Design review of a minibinder against a bacterial acyltransferase

The target was 1-acyl-sn-glycerol-3-phosphate acyltransferase from Eubacteriales, an enzyme of phospholipid synthesis.

Target sequence, possibly one domain of the protein: MYKIIRFIGIIIGHLCFRFDIKGKENLNQENNFILAGNHRSNWDPIFLAMNLGTNVAFFAKKELYENPFMRFVLTKSNAIKVDREKADIKAIKDVMRTLKNGNNLIFFPEGTRNVDGTAKAKEGIHLIAKRTGTNIIPCHIETNYKLFSKVKITFGEIINVDEFEQFEGDFSENLMKRILSL

The site combined a hydrophobic patch, formed by helices and strands, with charged residues and loops around it. A helical minibinder of 67 residues was modelled against this surface.

Starting binder sequence: MTFEEFKQAIKDYADANPNSSDEIMDIFLDHADDFTSDEFEEILKELVEDSPQFQELADLYYSFQEA

Backbone model:
Amino acid sequence: MYKIIRFIGIIIGHLCFRFDIKGKENLNQENNFILAGNHRSNWDPIFLAMNLGTNVAFFAKKELYENPFMRFVLTKSNAIKVDREKADIKAIKDVMRTLKNGNNLIFFPEGTRNVDGTAKAKEGIHLIAKRTGTNIIPCHIETNYKLFSKVKITFGEIINVDEFEQFEGDFSENLMKRILSL
Amino acid sequence: MTFEEFKQAIKDYADANPNSSDEIMDIFLDHADDFTSDEFEEILKELVEDSPQFQELADLYYSFQEA
Repeated sequence: MYKIIRFIGIIIGHLCFRFDIKGKENLNQENNFILAGNHRSNWDPIFLAMNLGTNVAFFAKKELYENPFMRFVLTKSNAIKVDREKADIKAIKDVMRTLKNGNNLIFFPEGTRNVDGTAKAKEGIHLIAKRTGTNIIPCHIETNYKLFSKVKITFGEIINVDEFEQFEGDFSENLMKRILSL
Repeated sequence: MTFEEFKQAIKDYADANPNSSDEIMDIFLDHADDFTSDEFEEILKELVEDSPQFQELADLYYSFQEA
């Protein structure tokens, strides 16, 4: 079922948008990875998942499950339902299980830092990647999301977390700088 | 098991094992369906008050709230 939904989604995506993909060879990895990108639209996980050959995990707001069509698509996918109003340990459990099972994860580090203007807590992507031993591939999505517009996606070189954490500054900020430089 | 029994067991474990953030997170994950987010937050607050090294556990727990 998922393969059919994915194939139809790819056809519809190419009918609605013009994709310009660079660096797709960087996705040829033996081990699973976290695909980390910038985020401005609910389309972004779909745009990224179209470039991966297997089921990928991604976070989906609980409100998306209210639409019966979206509920069907999300239920047949590796979507991890989240409630953004409270910390959700079940979502953390699902992420850890997904990565340990060898699946890829799509993650958007943007917005985790200064929502209320306080000093940040430790970044979730850094801790998850470190704790599961999973490397990160950065990617940059550039589009205005209008029908028939160009969607440019640039996949960067894989990041080893142990090496990347040695750079000065906040891990998530450094990761977003890498993403946006693509 | 009641929430108060769970909370006390976690606090007793933390007192006996001062560098056990990873183990406590695993215990939280095992009981993720048993208690509410507010209940887990209460335990985290009390652990950090007693032993600041558990701030690492709190940081991980809250890392997804704003994602």

In the starting model, the binder's second helix laid Phe28, Leu29 and Ala32 against target Ile89, while its Asp22 and Asp26 formed salt bridges with target Arg131. The third helix met the target loop at Lys86 and Ala87, and the fourth reached target Phe59, Ile92, Phe107, Leu127 and Ile128. All structures and binding outcomes here were computational estimates, and none was measured. Each variant was compared with the reference, meaning the best design up to that point.

L60V left predicted binding about the same, and the starting design remained the reference. Leucine and valine both rested against target Leu127, suggesting that a shorter hydrophobic side chain could maintain this contact. Binder Ser63 also picked up contacts with target Lys122, without a net benefit.

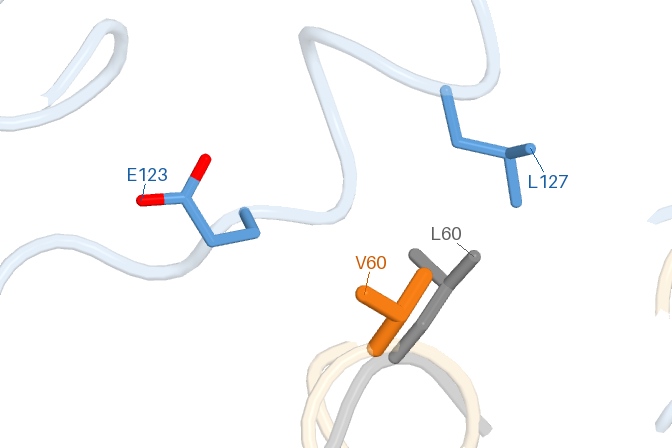
L60V near target Glu123 and Leu127, with the old binder overlaid on the new pose, the old side chain gray, the new one orange and target residues blue. In every panel, a dashed line is a polar contact in that particular model; only those that persist from model to model count as bonds in the text.

E66S made no appreciable difference to the prediction and was not kept. In the binder's terminal loop, glutamate and serine alike only grazed target Gly111 and Thr112, so there was apparently little interaction to lose.

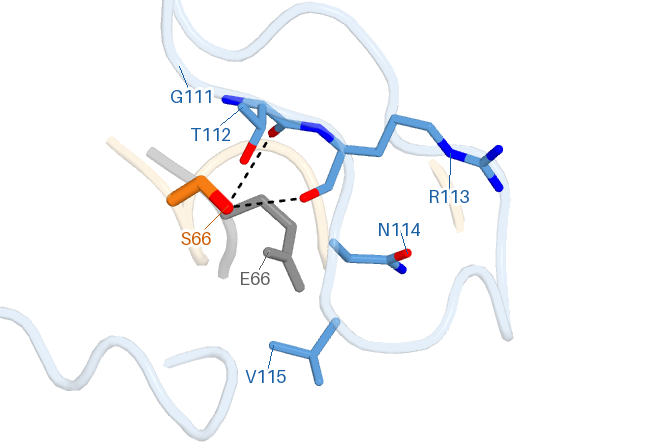
E66S beside the target segment from Gly111 to Val115.

A32R produced a predicted loss. The alanine, on the binder's second helix, had sat against target Ile89 and Lys90. The variant could not be placed reliably, so its contacts were unknown, but a long, positive side chain plausibly suited neither the close fit nor the neighboring lysine. Alanine stayed.

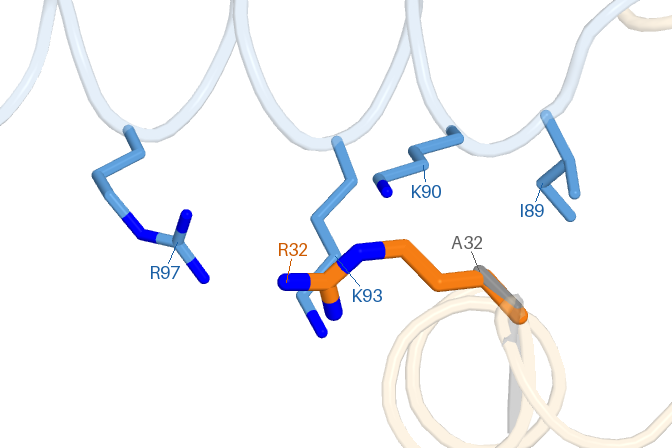
A32R overlaid on the earlier design's pose, with target Ile89, Lys90, Lys93 and Arg97.

With Y61H, predicted binding was level with the reference, which stood. The tyrosine on the binder's fourth helix had contacted target Ala87 and Ile89. The histidine variant's pose was too uncertain to show whether the smaller ring did the same.

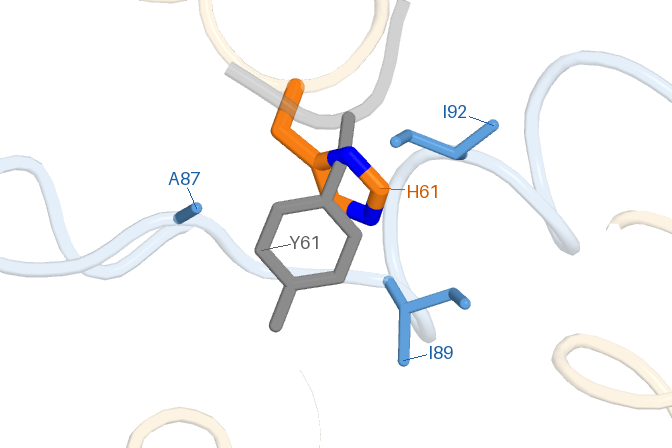
Y61H overlaid on the earlier design's pose, near target Ala87, Ile89 and Ile92.

Y61A gave a predicted gain and became the reference. Alanine kept the contact with target Ala87, gave up Ile89 and formed a hydrogen bond between its own backbone and that of target Asp88. The binder shifted, bringing its Glu56, Leu57 and Leu60 against target Leu127, Ile89 and Ile92, respectively, while its Leu29, Ser37 and Gln65 surrendered some interactions. Removing the ring may have let the helix settle closer to the target loop, which would also fit the lack of benefit from histidine.

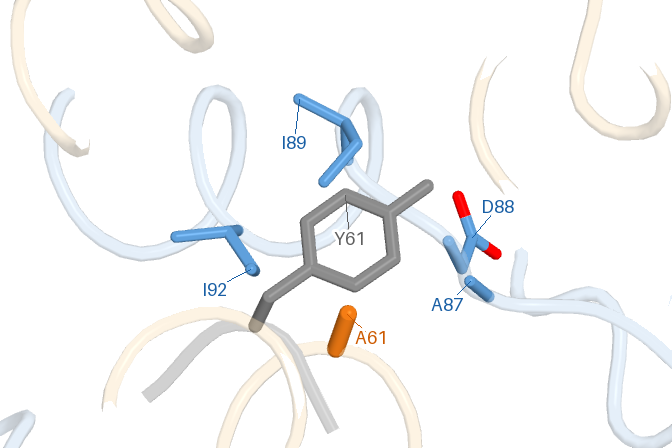
Y61A with target Ala87, Asp88, Ile89 and Ile92.

Y62N brought neither a predicted gain nor a loss and was set aside. The tyrosine had leaned from the fourth helix onto target Lys86 and Ala87, whereas asparagine found no consistent partner. The backbone bond between binder Ala61 and target Asp88 also disappeared, suggesting that this bond alone did not explain the benefit of Y61A.

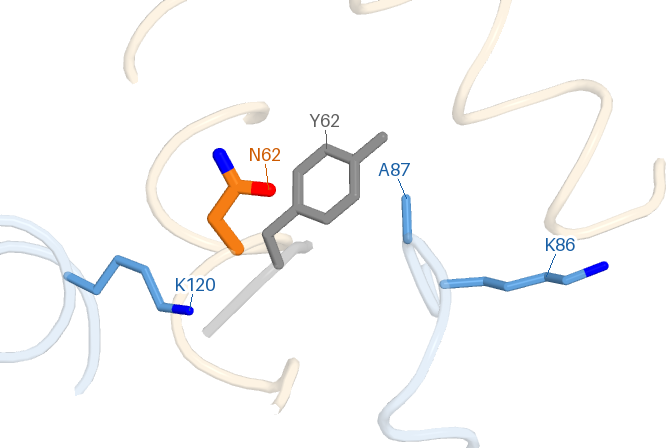
Y62N near target Lys86, Ala87 and Lys120.

The prediction for S63W was essentially unchanged, so serine was retained on the fourth helix. It had touched target Ala121, while tryptophan reached Phe59, Phe107, Thr112, Gly124 and Ile125. Binder Leu60 meanwhile lost target Leu127, so the large ring may have traded existing hydrophobic packing for new.

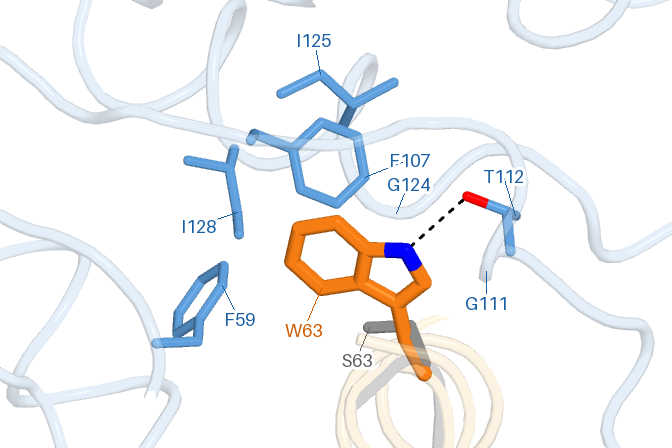
S63W among target Phe59, Phe107, Thr112, Gly124 and Ile125.

E66N yielded a predicted gain and was carried forward, making Y61A+E66N the reference. Glutamate had brushed target Gly111, and asparagine was only marginally in touch with Arg84, Glu110, Gly111 and Thr112. Elsewhere, binder Met25 met target Ile89 and binder Ser37 and Glu41 engaged target Ala87, while the contacts that binder Glu56, Leu57 and Leu60 had gained with Y61A fell away. These changes offered no clear explanation. Nor did charge removal alone, since serine had not helped in the earlier background.

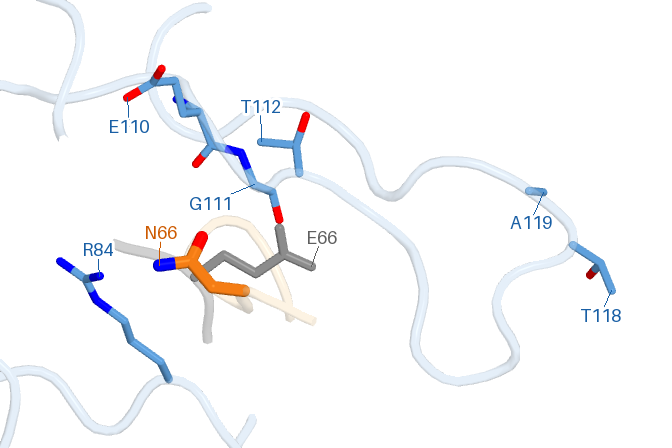
E66N with target Arg84, Glu110, Gly111 and Thr112.

D59F had little effect on predicted binding and was not adopted. This fourth-helix position exchanged contact with target Lys122 for Ala119, Lys120 and Ala121. Packing was both gained and lost elsewhere, and an aromatic ring seemed to offer no net advantage over the acid.

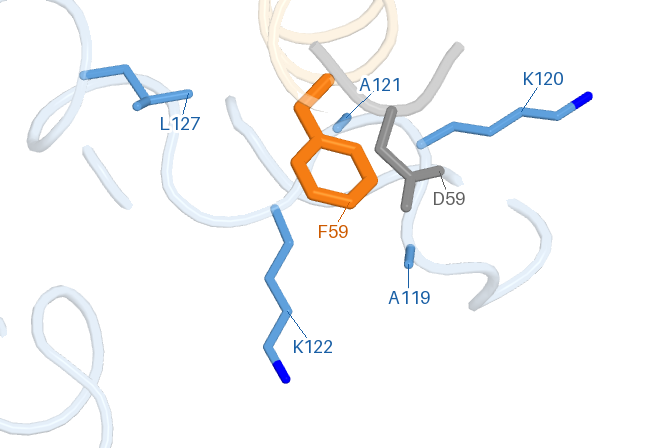
D59F alongside target Ala119, Lys120, Ala121 and Lys122.

A predicted gain followed A67Q, which joined the reference. Alanine at the binder's C terminus had scarcely reached target Gly111. Glutamine extended to target Phe59, Phe107 and Phe108 and hydrogen bonded to the Phe108 backbone, while binder Met25 and Leu60 gained contact with target Ile92. Glutamine probably suited this spot because it offered both the length to lie against aromatic rings and an amide to pair with the backbone.

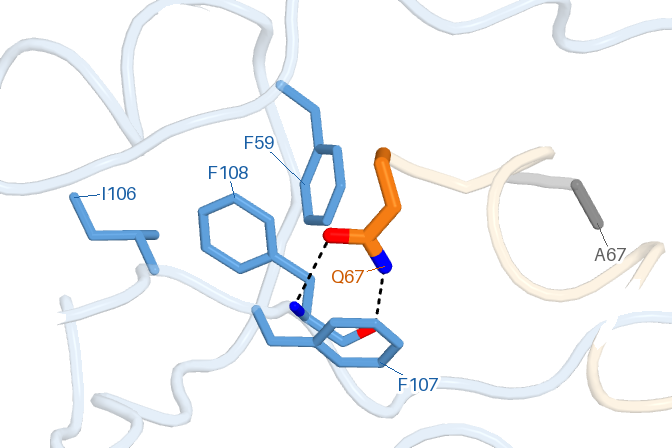
A67Q with target Phe59, Phe107 and Phe108, the old binder overlaid on the new pose.

Q67M led to a predicted loss, and glutamine stayed. Methionine still touched target Phe59 and Phe107, and its backbone bonded to target Arg84, but the packing and hydrogen bond with Phe108 were gone. Binder Ser37 and Glu41 also lost their bonds to the target Ala87 backbone. Because the two side chains are similar in length, the comparison suggested that glutamine's polar tip mattered.

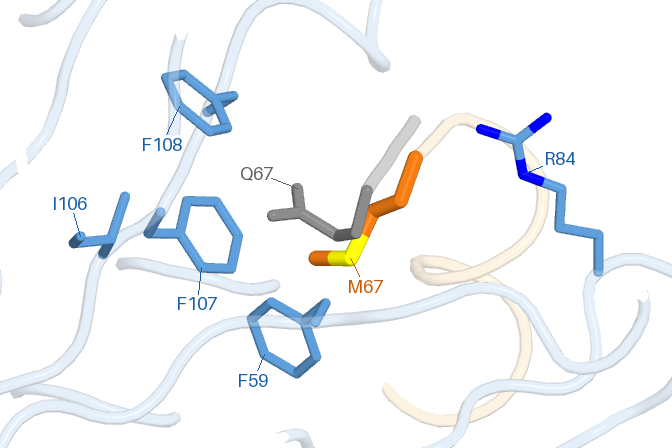
Q67M near target Phe59, Arg84, Phe107 and Phe108.

F64R caused a large predicted loss and was rejected. From the fourth helix, phenylalanine had nestled among target Phe59, Val82, Ala91, Ile92 and Val95. Arginine made only glancing contact with target Gly124, the pose moved, and binder Met25 and Leu60 came away from target Ile92. The likely cause was that this hydrophobic pocket could not compensate for burying a charge and was left without its aromatic occupant.

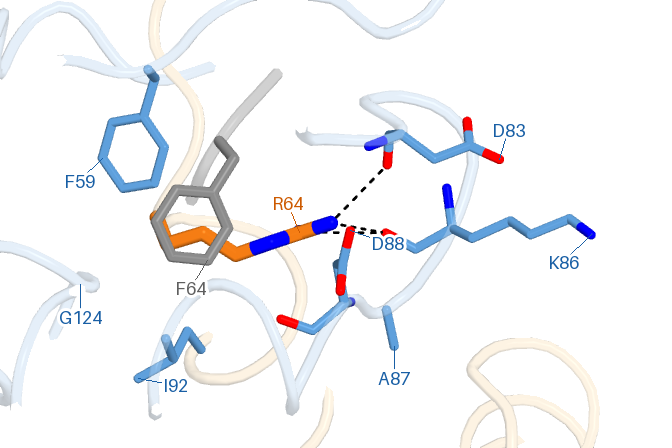
F64R with target Phe59, Ile92 and Gly124 among the surrounding residues.

L29H came out as a predicted loss, so leucine remained on the second helix. It had contacted target Ile92 and Lys93, whereas histidine held only Lys93, adding a hydrogen bond through its backbone. The salt bridge from binder Asp26 to target Arg131 and the packing of binder Ala32 on target Ile89 were also lost. A polar ring was probably a poor match for Ile92 and may have disturbed the seating of the helix.

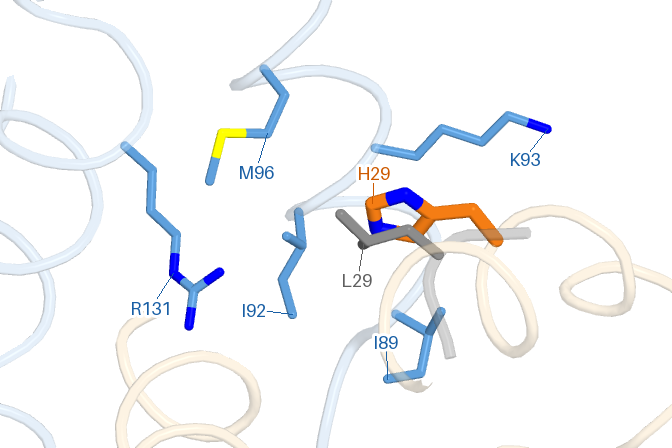
L29H near target Ile89, Ile92, Lys93 and Arg131.

S37N registered a predicted gain and entered the reference. On the third helix, serine had touched target Lys86 and hydrogen bonded to the Ala87 backbone, and asparagine kept only the Lys86 contact. Binder Leu57 regained target Ile89 as binder Met25 left target Ile92. The contacts gave no evident reason for the improvement.

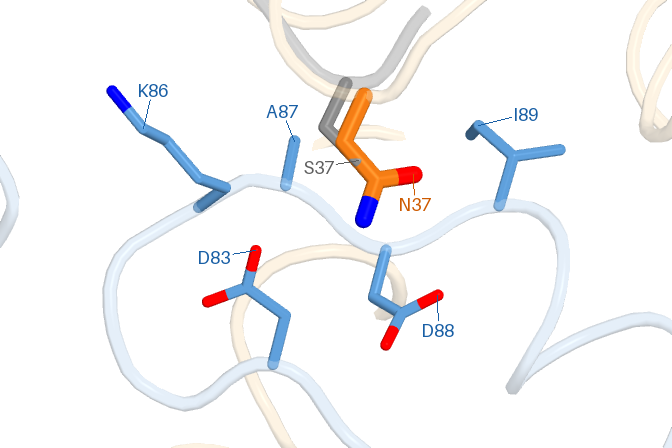
S37N beside target Asp83, Lys86, Ala87, Asp88 and Ile89.

L44V left the prediction roughly where it was and was not retained. Leucine on the third helix had skimmed target Ala87, Ile89 and Thr118. Valine sat more definitely against Ala87, but binder Glu41 lost its packing there, so the changes may have offset each other.

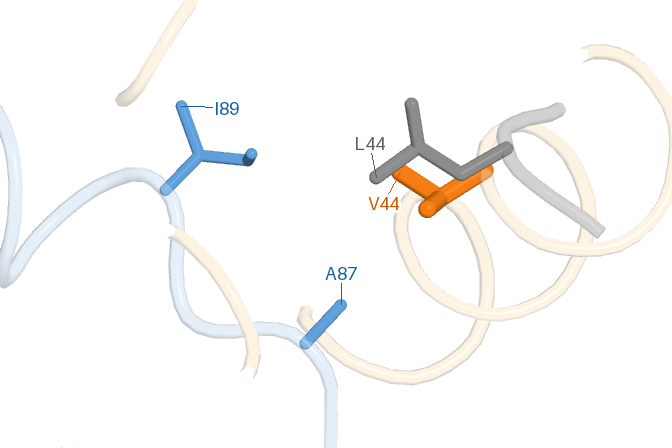
L44V with target Ala87 and Ile89.

The best design overall was S37N+Y61A+E66N+A67Q, which showed a large predicted gain over the start and had a confidently modelled interface.

Final binder sequence: MTFEEFKQAIKDYADANPNSSDEIMDIFLDHADDFTNDEFEEILKELVEDSPQFQELADLAYSFQNQ

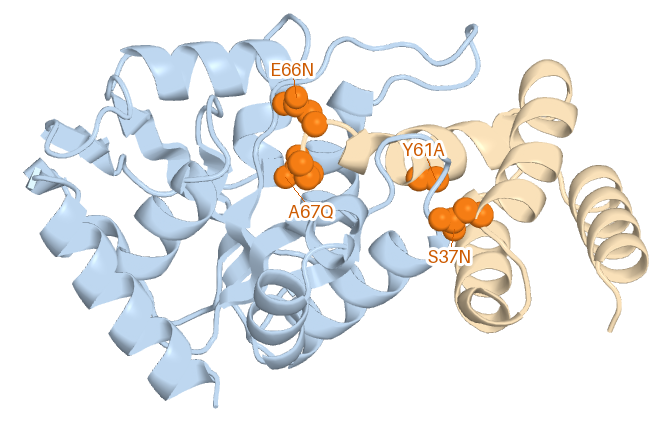
The whole final complex, with the target pale blue, the binder pale orange and the side chains of S37N+Y61A+E66N+A67Q as orange spheres.

Taken together, the predictions favored a hydrophobic center, with binder Phe64 in the pocket around target Phe59 and Ile92, binder Leu29 against Ile92, and leucine or valine at binder position 60 against target Leu127. Around it, the final model paired binder Asp22 and Asp26 with target Arg131, binder Asp33 with target Lys93, and binder Asp38 and Glu41 with target Lys86, although no mutation tested these acids directly.

On the binder, the predictions also favored alanine at positions 32 and 61, where room appeared limited, and glutamine at 67 to reach the target's Phe108 backbone. Asparagine was preferred at 37 and 66 for reasons that remained unclear, while added aromatic bulk at 59 or 63 brought no advantage. They argued against methionine at 67, histidine at 29, arginine at 32 and, most strongly, replacing the aromatic ring at 64 with a charged arginine.